Biochemist: The target is a DUF3052 family protein from Chitinophagaceae: MMANTGYSGKPIWQKLGIKPTTSIMLMEAPADYIDLIGWPSTLNVVKRGKADIIHCFARSKGELVRVFPDLPDLVTEGGCIWISWYKKSAGIATDLTEDIIRDIVLPTGWVDIKVCAVSDQWSGLKIVKRKK

The starting binder is an antibody Fv: VH: EVKLVESEGGLVQPGSSMKFSCTASGFKFNKRSMAWVRQVPGKGLEWVANIYGVRNWIDYLDSLKSRFIISRDNAKNILYLQMSSLKSEDTATYYCARLSVLFGIDYWGQGTTLTVSS VL: DIVMTQSQKFMSTSVGDRVSVTCKASQNVNEKLAWYQQKPGQSPKALIYSASLRISGVPDRFTGSGSGTDFTLTINNVQSEDLAYFCQQFETLSGTFGGGTKLEIK

Predicted starting complex, target first:
Amino acid sequence: MMANTGYSGKPIWQKLGIKPTTSIMLMEAPADYIDLIGWPSTLNVVKRGKADIIHCFARSKGELVRVFPDLPDLVTEGGCIWISWYKKSAGIATDLTEDIIRDIVLPTGWVDIKVCAVSDQWSGLKIVKRKK
Amino acid sequence: EVKLVESEGGLVQPGSSMKFSCTASGFKFNKRSMAWVRQVPGKGLEWVANIYGVRNWIDYLDSLKSRFIISRDNAKNILYLQMSSLKSEDTATYYCARLSVLFGIDYWGQGTTLTVSS
Amino acid sequence: DIVMTQSQKFMSTSVGDRVSVTCKASQNVNEKLAWYQQKPGQSPKALIYSASLRISGVPDRFTGSGSGTDFTLTINNVQSEDLAYFCQQFETLSGTFGGGTKLEIK
């Protein structure tokens, strides 16, 4: 398995929009997150203040409902939120779907603009603040 | 500045009902998750209920969910706690609280005291 | 439910002392632990989050440490207004609290 490339030939970190200057906040991320996204050096992970990218891994609808309300205030201007959930092919029980994530997100004034695989087990949905 | 102000407390008899309100200001109330937490005299703090800023999802302490109802009015920036069938063990100071995924509870109200005594 | 235990309900101390307040979780809560300070007649105030990170404006005499199940709040240079300290886990939605530790200032 090539840790720094995805199935489409692009590394996952590139699909996520991560650059050397990007600050990222992780919510419930897998322990092997850096290997999972294939990032080749140290990642600028922040635990306070705001981040350019927040990557939230949600295993259930309830978990996402409890976490998401705070995330818009933790993103820098022009930044984004990635929400990852288990693919059906992962064979792991979840009540999350892409449509349920939208139901949670859209009323907050944030919208999805991109979906991609993050790994064999995880899908990702890119969420940005809705333009006026 | 964030402010959370609970309504006046009271002395009630067992079996009575009581409703607390909490008026919020200084933040976008409708976008934040809120909670009630109580402090029993001589004991620690006990979580009562959460109401989340998305889809008004609600969680209760299991022992209270048959008697306590949390709700919110996002137009008026008011959090509510409706308490029924009150018992002496419900005697406590009740705090309105703002939830934070990073901090746990980042702001507390001043507290309001309920006394349930026969 | 995750039970949070603060084994010392009371600790005798004097102004200027260094004290350690402990908090034990019944199961792993990672670093999702907060500490609160409560002064007489006041509501609790947030002090430490993520086990070790101070809330803005909290003096550096307060230090949080630990992860998993065992956590410590260290208070250097105890002052007369220091009264009670509570821990809270928020790994679960209920966010259970420890029973609290009250400093008895001599």

Where do they meet?

Structural biologist: All structures and outcomes here come from computer predictions rather than measurements. Numbering runs sequentially along each chain. The heavy chain covers a helical patch from target K61 to L74, where the charged R66 and D70 sit among nonpolar side chains, and extends to target I104. The light chain forms salt bridges with target E28 and K47.

Biochemist: The first step is heavy-chain L to Y at position 102, in CDR-H3. What happens?

Structural biologist: It is predicted to destabilize the complex greatly. Leucine rests against target L74, whereas the tyrosine variant has no reliable binding arrangement. A large aromatic ring may fit poorly here, so the starting design remains the running best.

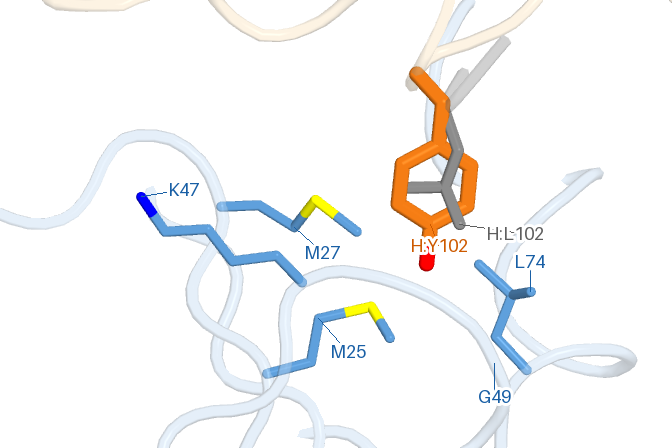
Heavy-chain L to Y at position 102, with the old side chain gray, the new one orange and target residues including M27, K47 and L74 blue. Only one of the repeated predictions is pictured each time, with dashes for its possible hydrogen bonds; the text counts only contacts that most of the models share.

Biochemist: What about light-chain Y to D at position 49, in the framework?

Structural biologist: Strong destabilization is predicted, and tyrosine stays. It only grazes target K47 and R48, and with aspartate the antibody cannot be placed confidently. An acid might seem suited to those basic neighbours, so the contacts do not explain the loss.

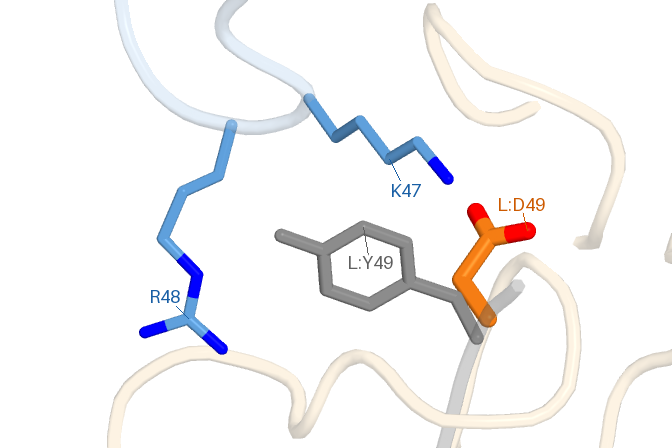
Light-chain Y to D at position 49, overlaid on the earlier pose beside target K47 and R48.

Biochemist: And heavy-chain V to Q at position 101, in CDR-H3?

Structural biologist: This substitution is predicted to stabilize the complex and gives a new running best. Valine lies against target V67 and D70. Glutamine lies against target R66 and V67, keeping the backbone hydrogen bond to D70.

Nearby, heavy-chain S100 gains a hydrogen bond to target D70, and heavy-chain L102 reaches target M27 and V67. In exchange, heavy-chain R32 loses its salt bridge to target D70, while heavy-chain Y52 and V54 lose touch with target V65 and I104, respectively. The longer side chain may let the loop settle more favorably.

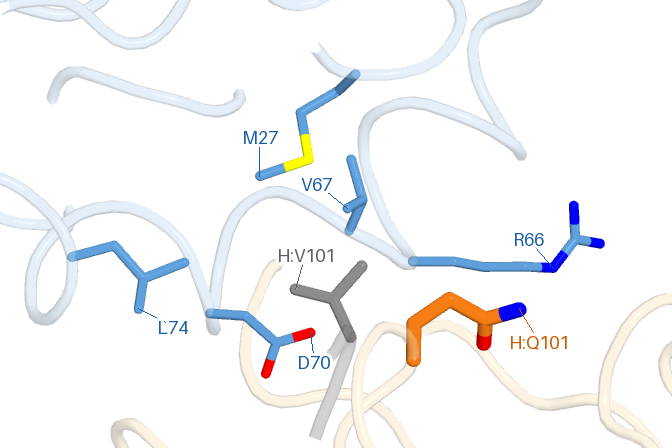
Heavy-chain V to Q at position 101, with target residues including R66, V67 and D70.

Biochemist: The next step combines heavy-chain R to G at position 55, heavy-chain S to D at position 100 and light-chain L to I at position 93. How does it fare?

Structural biologist: Together they are predicted to destabilize the complex severely, and none is kept. Beforehand, heavy-chain R55 in CDR-H2 touches target I104, heavy-chain S100 hydrogen-bonds to target D70, and light-chain L93 in CDR-L3 leans on target R66. The variant's contacts are uncertain. An aspartate beside target D70 could be repelled, but no single substitution can be blamed.

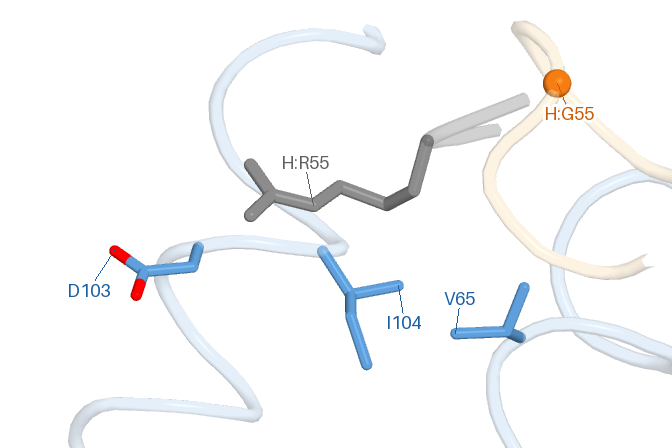
Heavy-chain R to G at position 55, overlaid on the earlier pose with target V65, D103 and I104.

Biochemist: What does heavy-chain V to I at position 54 do, in CDR-H2?

Structural biologist: Predicted stability hardly changes, so valine stays. Both residues contact target V65 and P69. The larger isoleucine also reaches target F68, but light-chain R54 loses a backbone hydrogen bond to target R48. The gain and loss may offset each other.

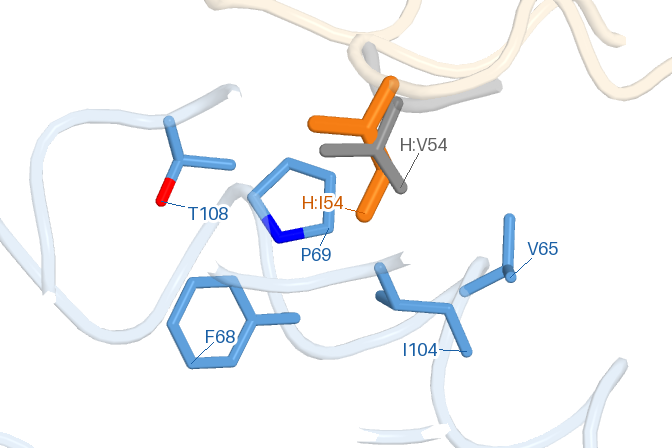
Heavy-chain V to I at position 54, among target residues including V65, F68 and P69.

Biochemist: And heavy-chain S to N at position 33, in CDR-H1?

Structural biologist: The complex is predicted to be much less stable, and serine is retained. It just brushes target P69, and the asparagine variant has no dependable placement. Perhaps there is too little room for the larger amide.

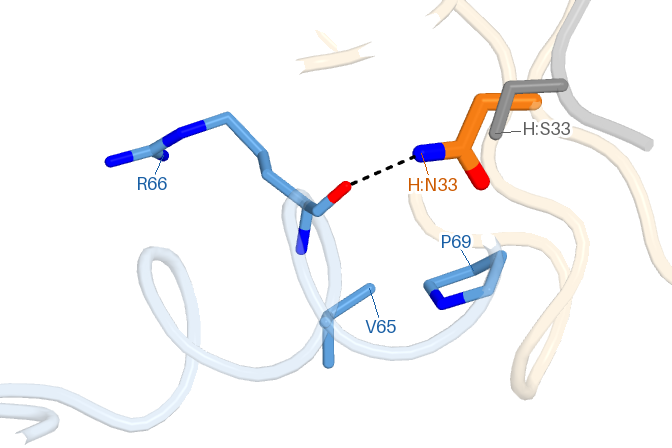
Heavy-chain S to N at position 33, near target V65, R66 and P69.

Biochemist: How about heavy-chain D to T at position 59, in CDR-H2?

Structural biologist: That is predicted to destabilize the complex sharply, so it is dropped. Aspartate forms a salt bridge with target R66, which neutral threonine cannot replace. Losing that charge pair is a plausible cause, although the variant's own geometry is unresolved.

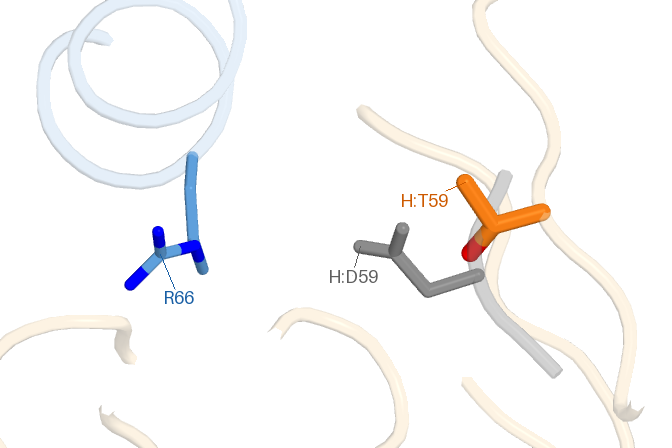
Heavy-chain D to T at position 59, beside target R66.

Biochemist: In the same loop, what follows from heavy-chain Y to L at position 52?

Structural biologist: A large predicted destabilization, leaving the running best unchanged. Tyrosine lies against target R66, and no convincing complex emerges with leucine. Aromatic rings offer arginine a flat surface, which a branched side chain probably replaces poorly.

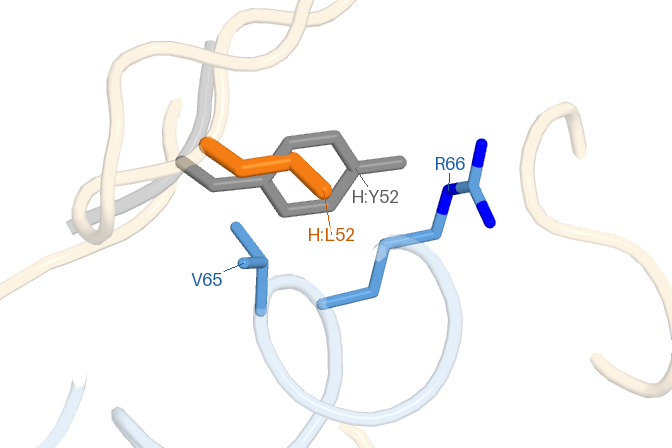
Heavy-chain Y to L at position 52, overlaid on the earlier pose with target V65 and R66.

Biochemist: What about heavy-chain L to I at position 102?

Structural biologist: Isoleucine is predicted to stabilize the complex and joins the running best. Leucine at this stage touches target M27, V67 and D70. Isoleucine keeps M27 and D70, while heavy-chain S100 loses its hydrogen bond to target D70. Those losses do not explain a gain. Branching nearer the backbone may suit the loop's shape.

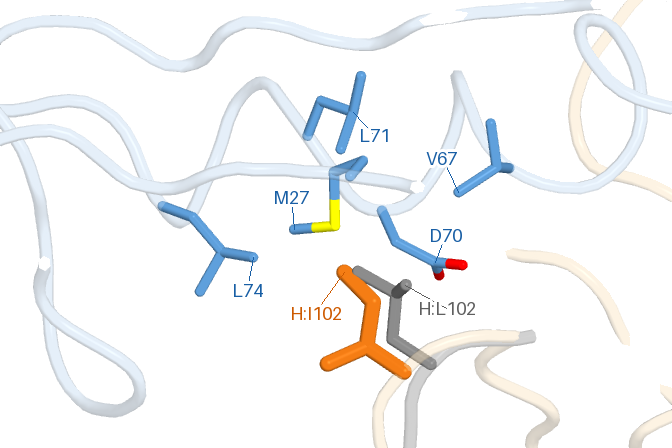
Heavy-chain L to I at position 102, with target residues including M27, V67 and D70.

Biochemist: And heavy-chain G to R at position 53, in CDR-H2?

Structural biologist: The prediction is a greatly destabilized complex, so glycine stays. It makes only glancing contact with target P69, and the arginine variant cannot be positioned reliably. Arginine may crowd the interface, or the loop may need backbone angles that glycine adopts more easily.

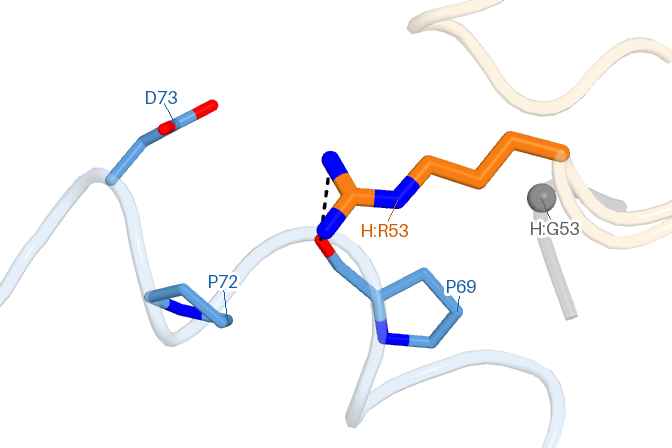
Heavy-chain G to R at position 53, near target P69, P72 and D73.

Biochemist: How does light-chain L to F at position 53 fare, in CDR-L2?

Structural biologist: It is predicted to leave stability about the same and is not carried forward. Leucine rests on target K47, while phenylalanine covers R48 as well. Extra contact with these flexible side chains appears to add little.

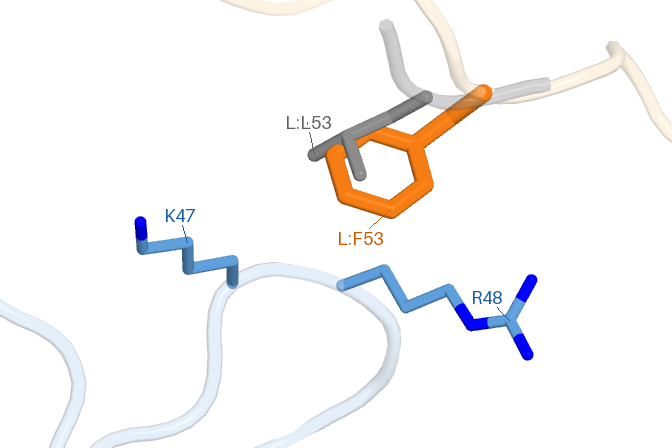
Light-chain L to F at position 53, beside target K47 and R48.

Biochemist: The next step alters the heavy chain with R to G at position 55, Q to K at position 101 and I to V at position 102. What is the result?

Structural biologist: This set is predicted to destabilize the complex greatly and is discarded. In the running best, heavy-chain R55 touches target V65 and I104, heavy-chain Q101 meets target R66, V67 and D70, and heavy-chain I102 meets target M27 and D70. The variant yields no trustworthy contacts. Glycine and valine remove packing surface, and lysine could be repelled by target R66, but these effects cannot be separated.

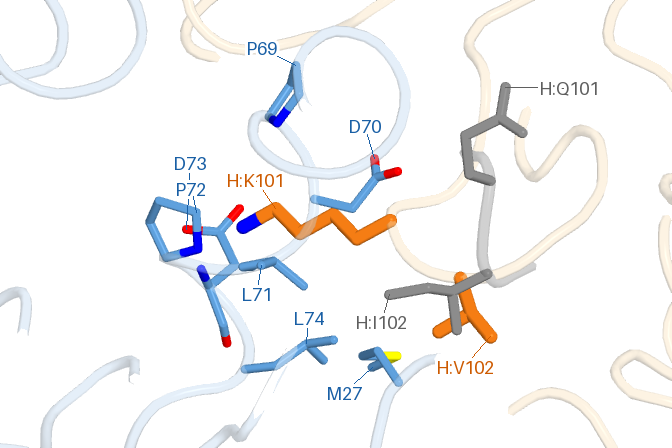
Heavy-chain Q to K at position 101 and I to V at position 102, overlaid on the earlier pose with target residues including M27, D70 and L74.

Biochemist: What about heavy-chain R to K at position 32, heavy-chain I to M at position 105 and light-chain N to R at position 30, together?

Structural biologist: They are predicted to stabilize the complex, and all three enter the running best. In CDR-H1, heavy-chain R32 only skims target D70, whereas lysine forms a salt bridge with target D73. In CDR-L1, light-chain N30 has no steady partner, whereas arginine pairs with target E28. Heavy-chain position 105, in CDR-H3, makes no lasting target contact either way.

Heavy-chain V54 also regains target I104, and heavy-chain S100 recovers its hydrogen bond to target D70. The new charge pairs are a reasonable explanation, but the credit belongs to the whole set.

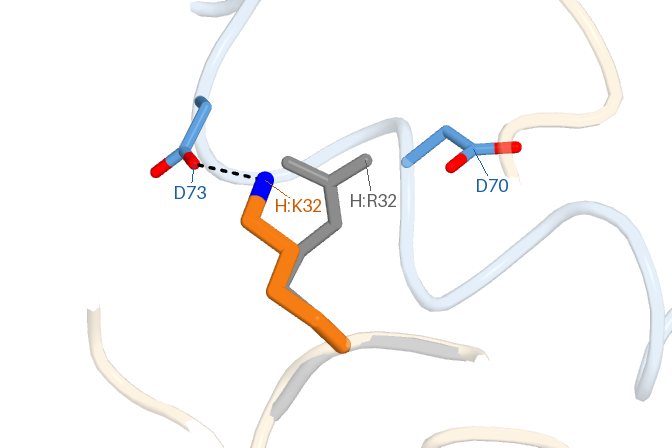
Heavy-chain R to K at position 32, with target D70 and D73.

Biochemist: And heavy-chain F to V at position 103, in CDR-H3?

Structural biologist: No clear change in stability is predicted, and phenylalanine stays. Its ring touches target L74, while valine has no consistent contact. Heavy-chain S100 and I102 also lose their contacts with target D70, suggesting that these interactions are dispensable here.

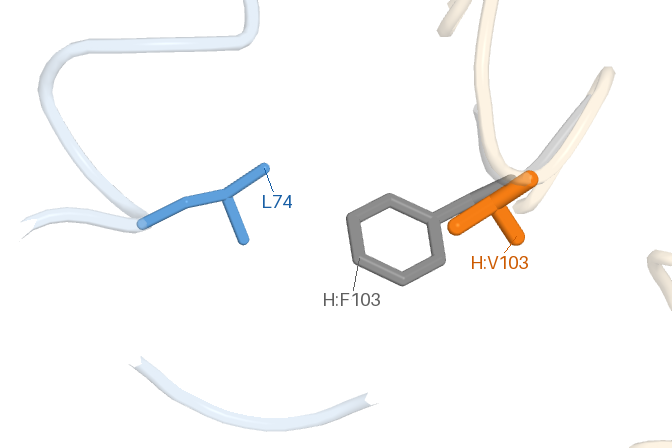
Heavy-chain F to V at position 103, beside target L74.

Biochemist: What does heavy-chain R to F at position 55 do?

Structural biologist: The complex is predicted to be about equally stable, so arginine remains. It lies against target V65 and I104, close to the like charge of target K61. Phenylalanine removes that charge, keeps the packing and extends it to target K61 and D103. The contacts do not explain why this brings no gain.

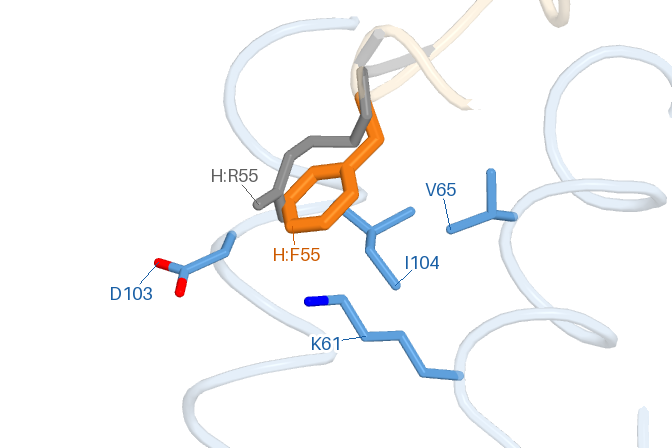
Heavy-chain R to F at position 55, among target K61, V65, D103 and I104.

Biochemist: How about heavy-chain L to I at position 99, in CDR-H3?

Structural biologist: It is predicted to be roughly neutral, and leucine is kept. Either residue only grazes target D70, so the interface probably senses little difference between the isomers.

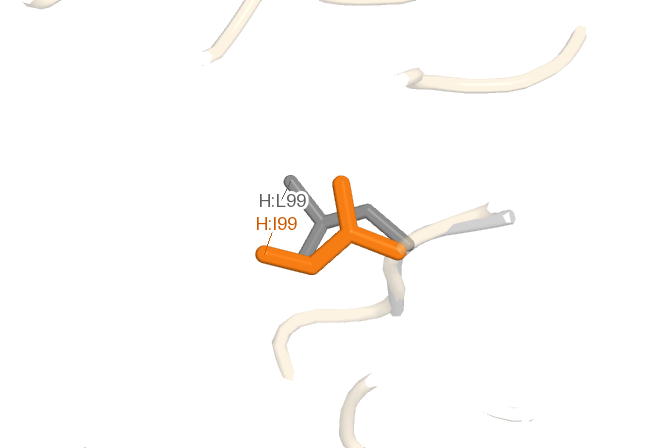
Heavy-chain L to I at position 99, with no target residue close enough to draw.

Biochemist: And heavy-chain V to I at position 54, W to A at position 57 and F to K at position 103, combined?

Structural biologist: Predicted stability is about unchanged, and the running best stands. Isoleucine keeps target V65, P69 and T108 but loses I104. Heavy-chain W57, in CDR-H2, spreads across target K61, G62, V65 and R66, whereas alanine merely brushes V65. Lysine gives up phenylalanine's contact with target L74, and heavy-chain S100 and I102 lose their contacts with target D70. The contacts leave this tolerance unexplained, and compensation among the substitutions remains possible.

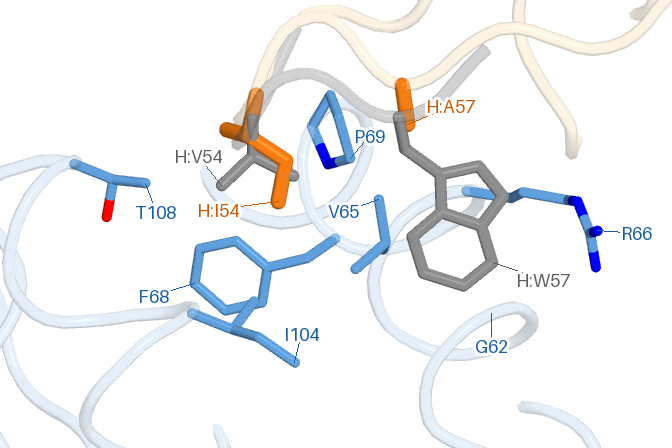
Heavy-chain V to I at position 54 and W to A at position 57, with target residues including G62, V65, R66 and P69.

Biochemist: Which design is best overall?

Structural biologist: The one carrying heavy-chain K32, Q101, I102 and M105 with light-chain R30: VH: EVKLVESEGGLVQPGSSMKFSCTASGFKFNKKSMAWVRQVPGKGLEWVANIYGVRNWIDYLDSLKSRFIISRDNAKNILYLQMSSLKSEDTATYYCARLSQIFGMDYWGQGTTLTVSS VL: DIVMTQSQKFMSTSVGDRVSVTCKASQNVREKLAWYQQKPGQSPKALIYSASLRISGVPDRFTGSGSGTDFTLTINNVQSEDLAYFCQQFETLSGTFGGGTKLEIK

Its complex is predicted to be far more stable than the starting one, and its interface is modelled with confidence.

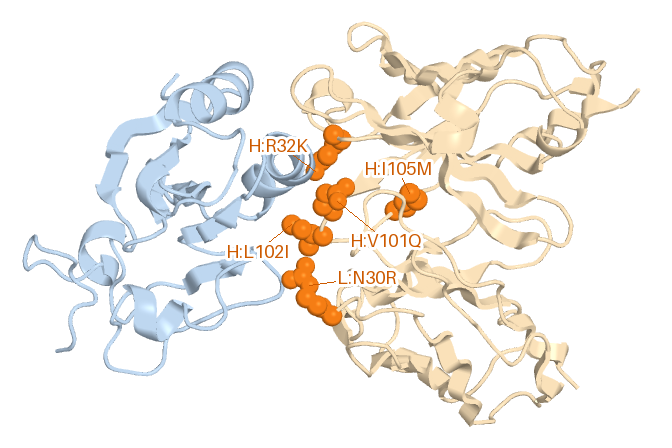
The whole final complex, with the target pale blue, the binder pale orange and side chains that differ from the start as orange spheres.

Biochemist: So what does this target want from a binder?

Structural biologist: The predictions favor surrounding target R66 with an aromatic ring at heavy-chain position 52, an acid at 59 and glutamine at 101, whose backbone also hydrogen-bonds to target D70. Beside target M27, they favor an aliphatic residue at heavy-chain position 102, especially isoleucine. Heavy-chain K32 and light-chain R30, facing target D73 and E28, are favored as a set with heavy-chain M105.

Heavy-chain positions 54, 55, 99 and 103 and light-chain position 53 tolerate the nonpolar alternatives tried singly. Even the broadly contacting heavy-chain W57 appears replaceable in one combination.

The predictions argue against enlarging heavy-chain S33 or G53, placing tyrosine at heavy-chain position 102, or putting aspartate in place of light-chain Y49. They likewise disfavor giving up either the ring or the negative charge that meets target R66.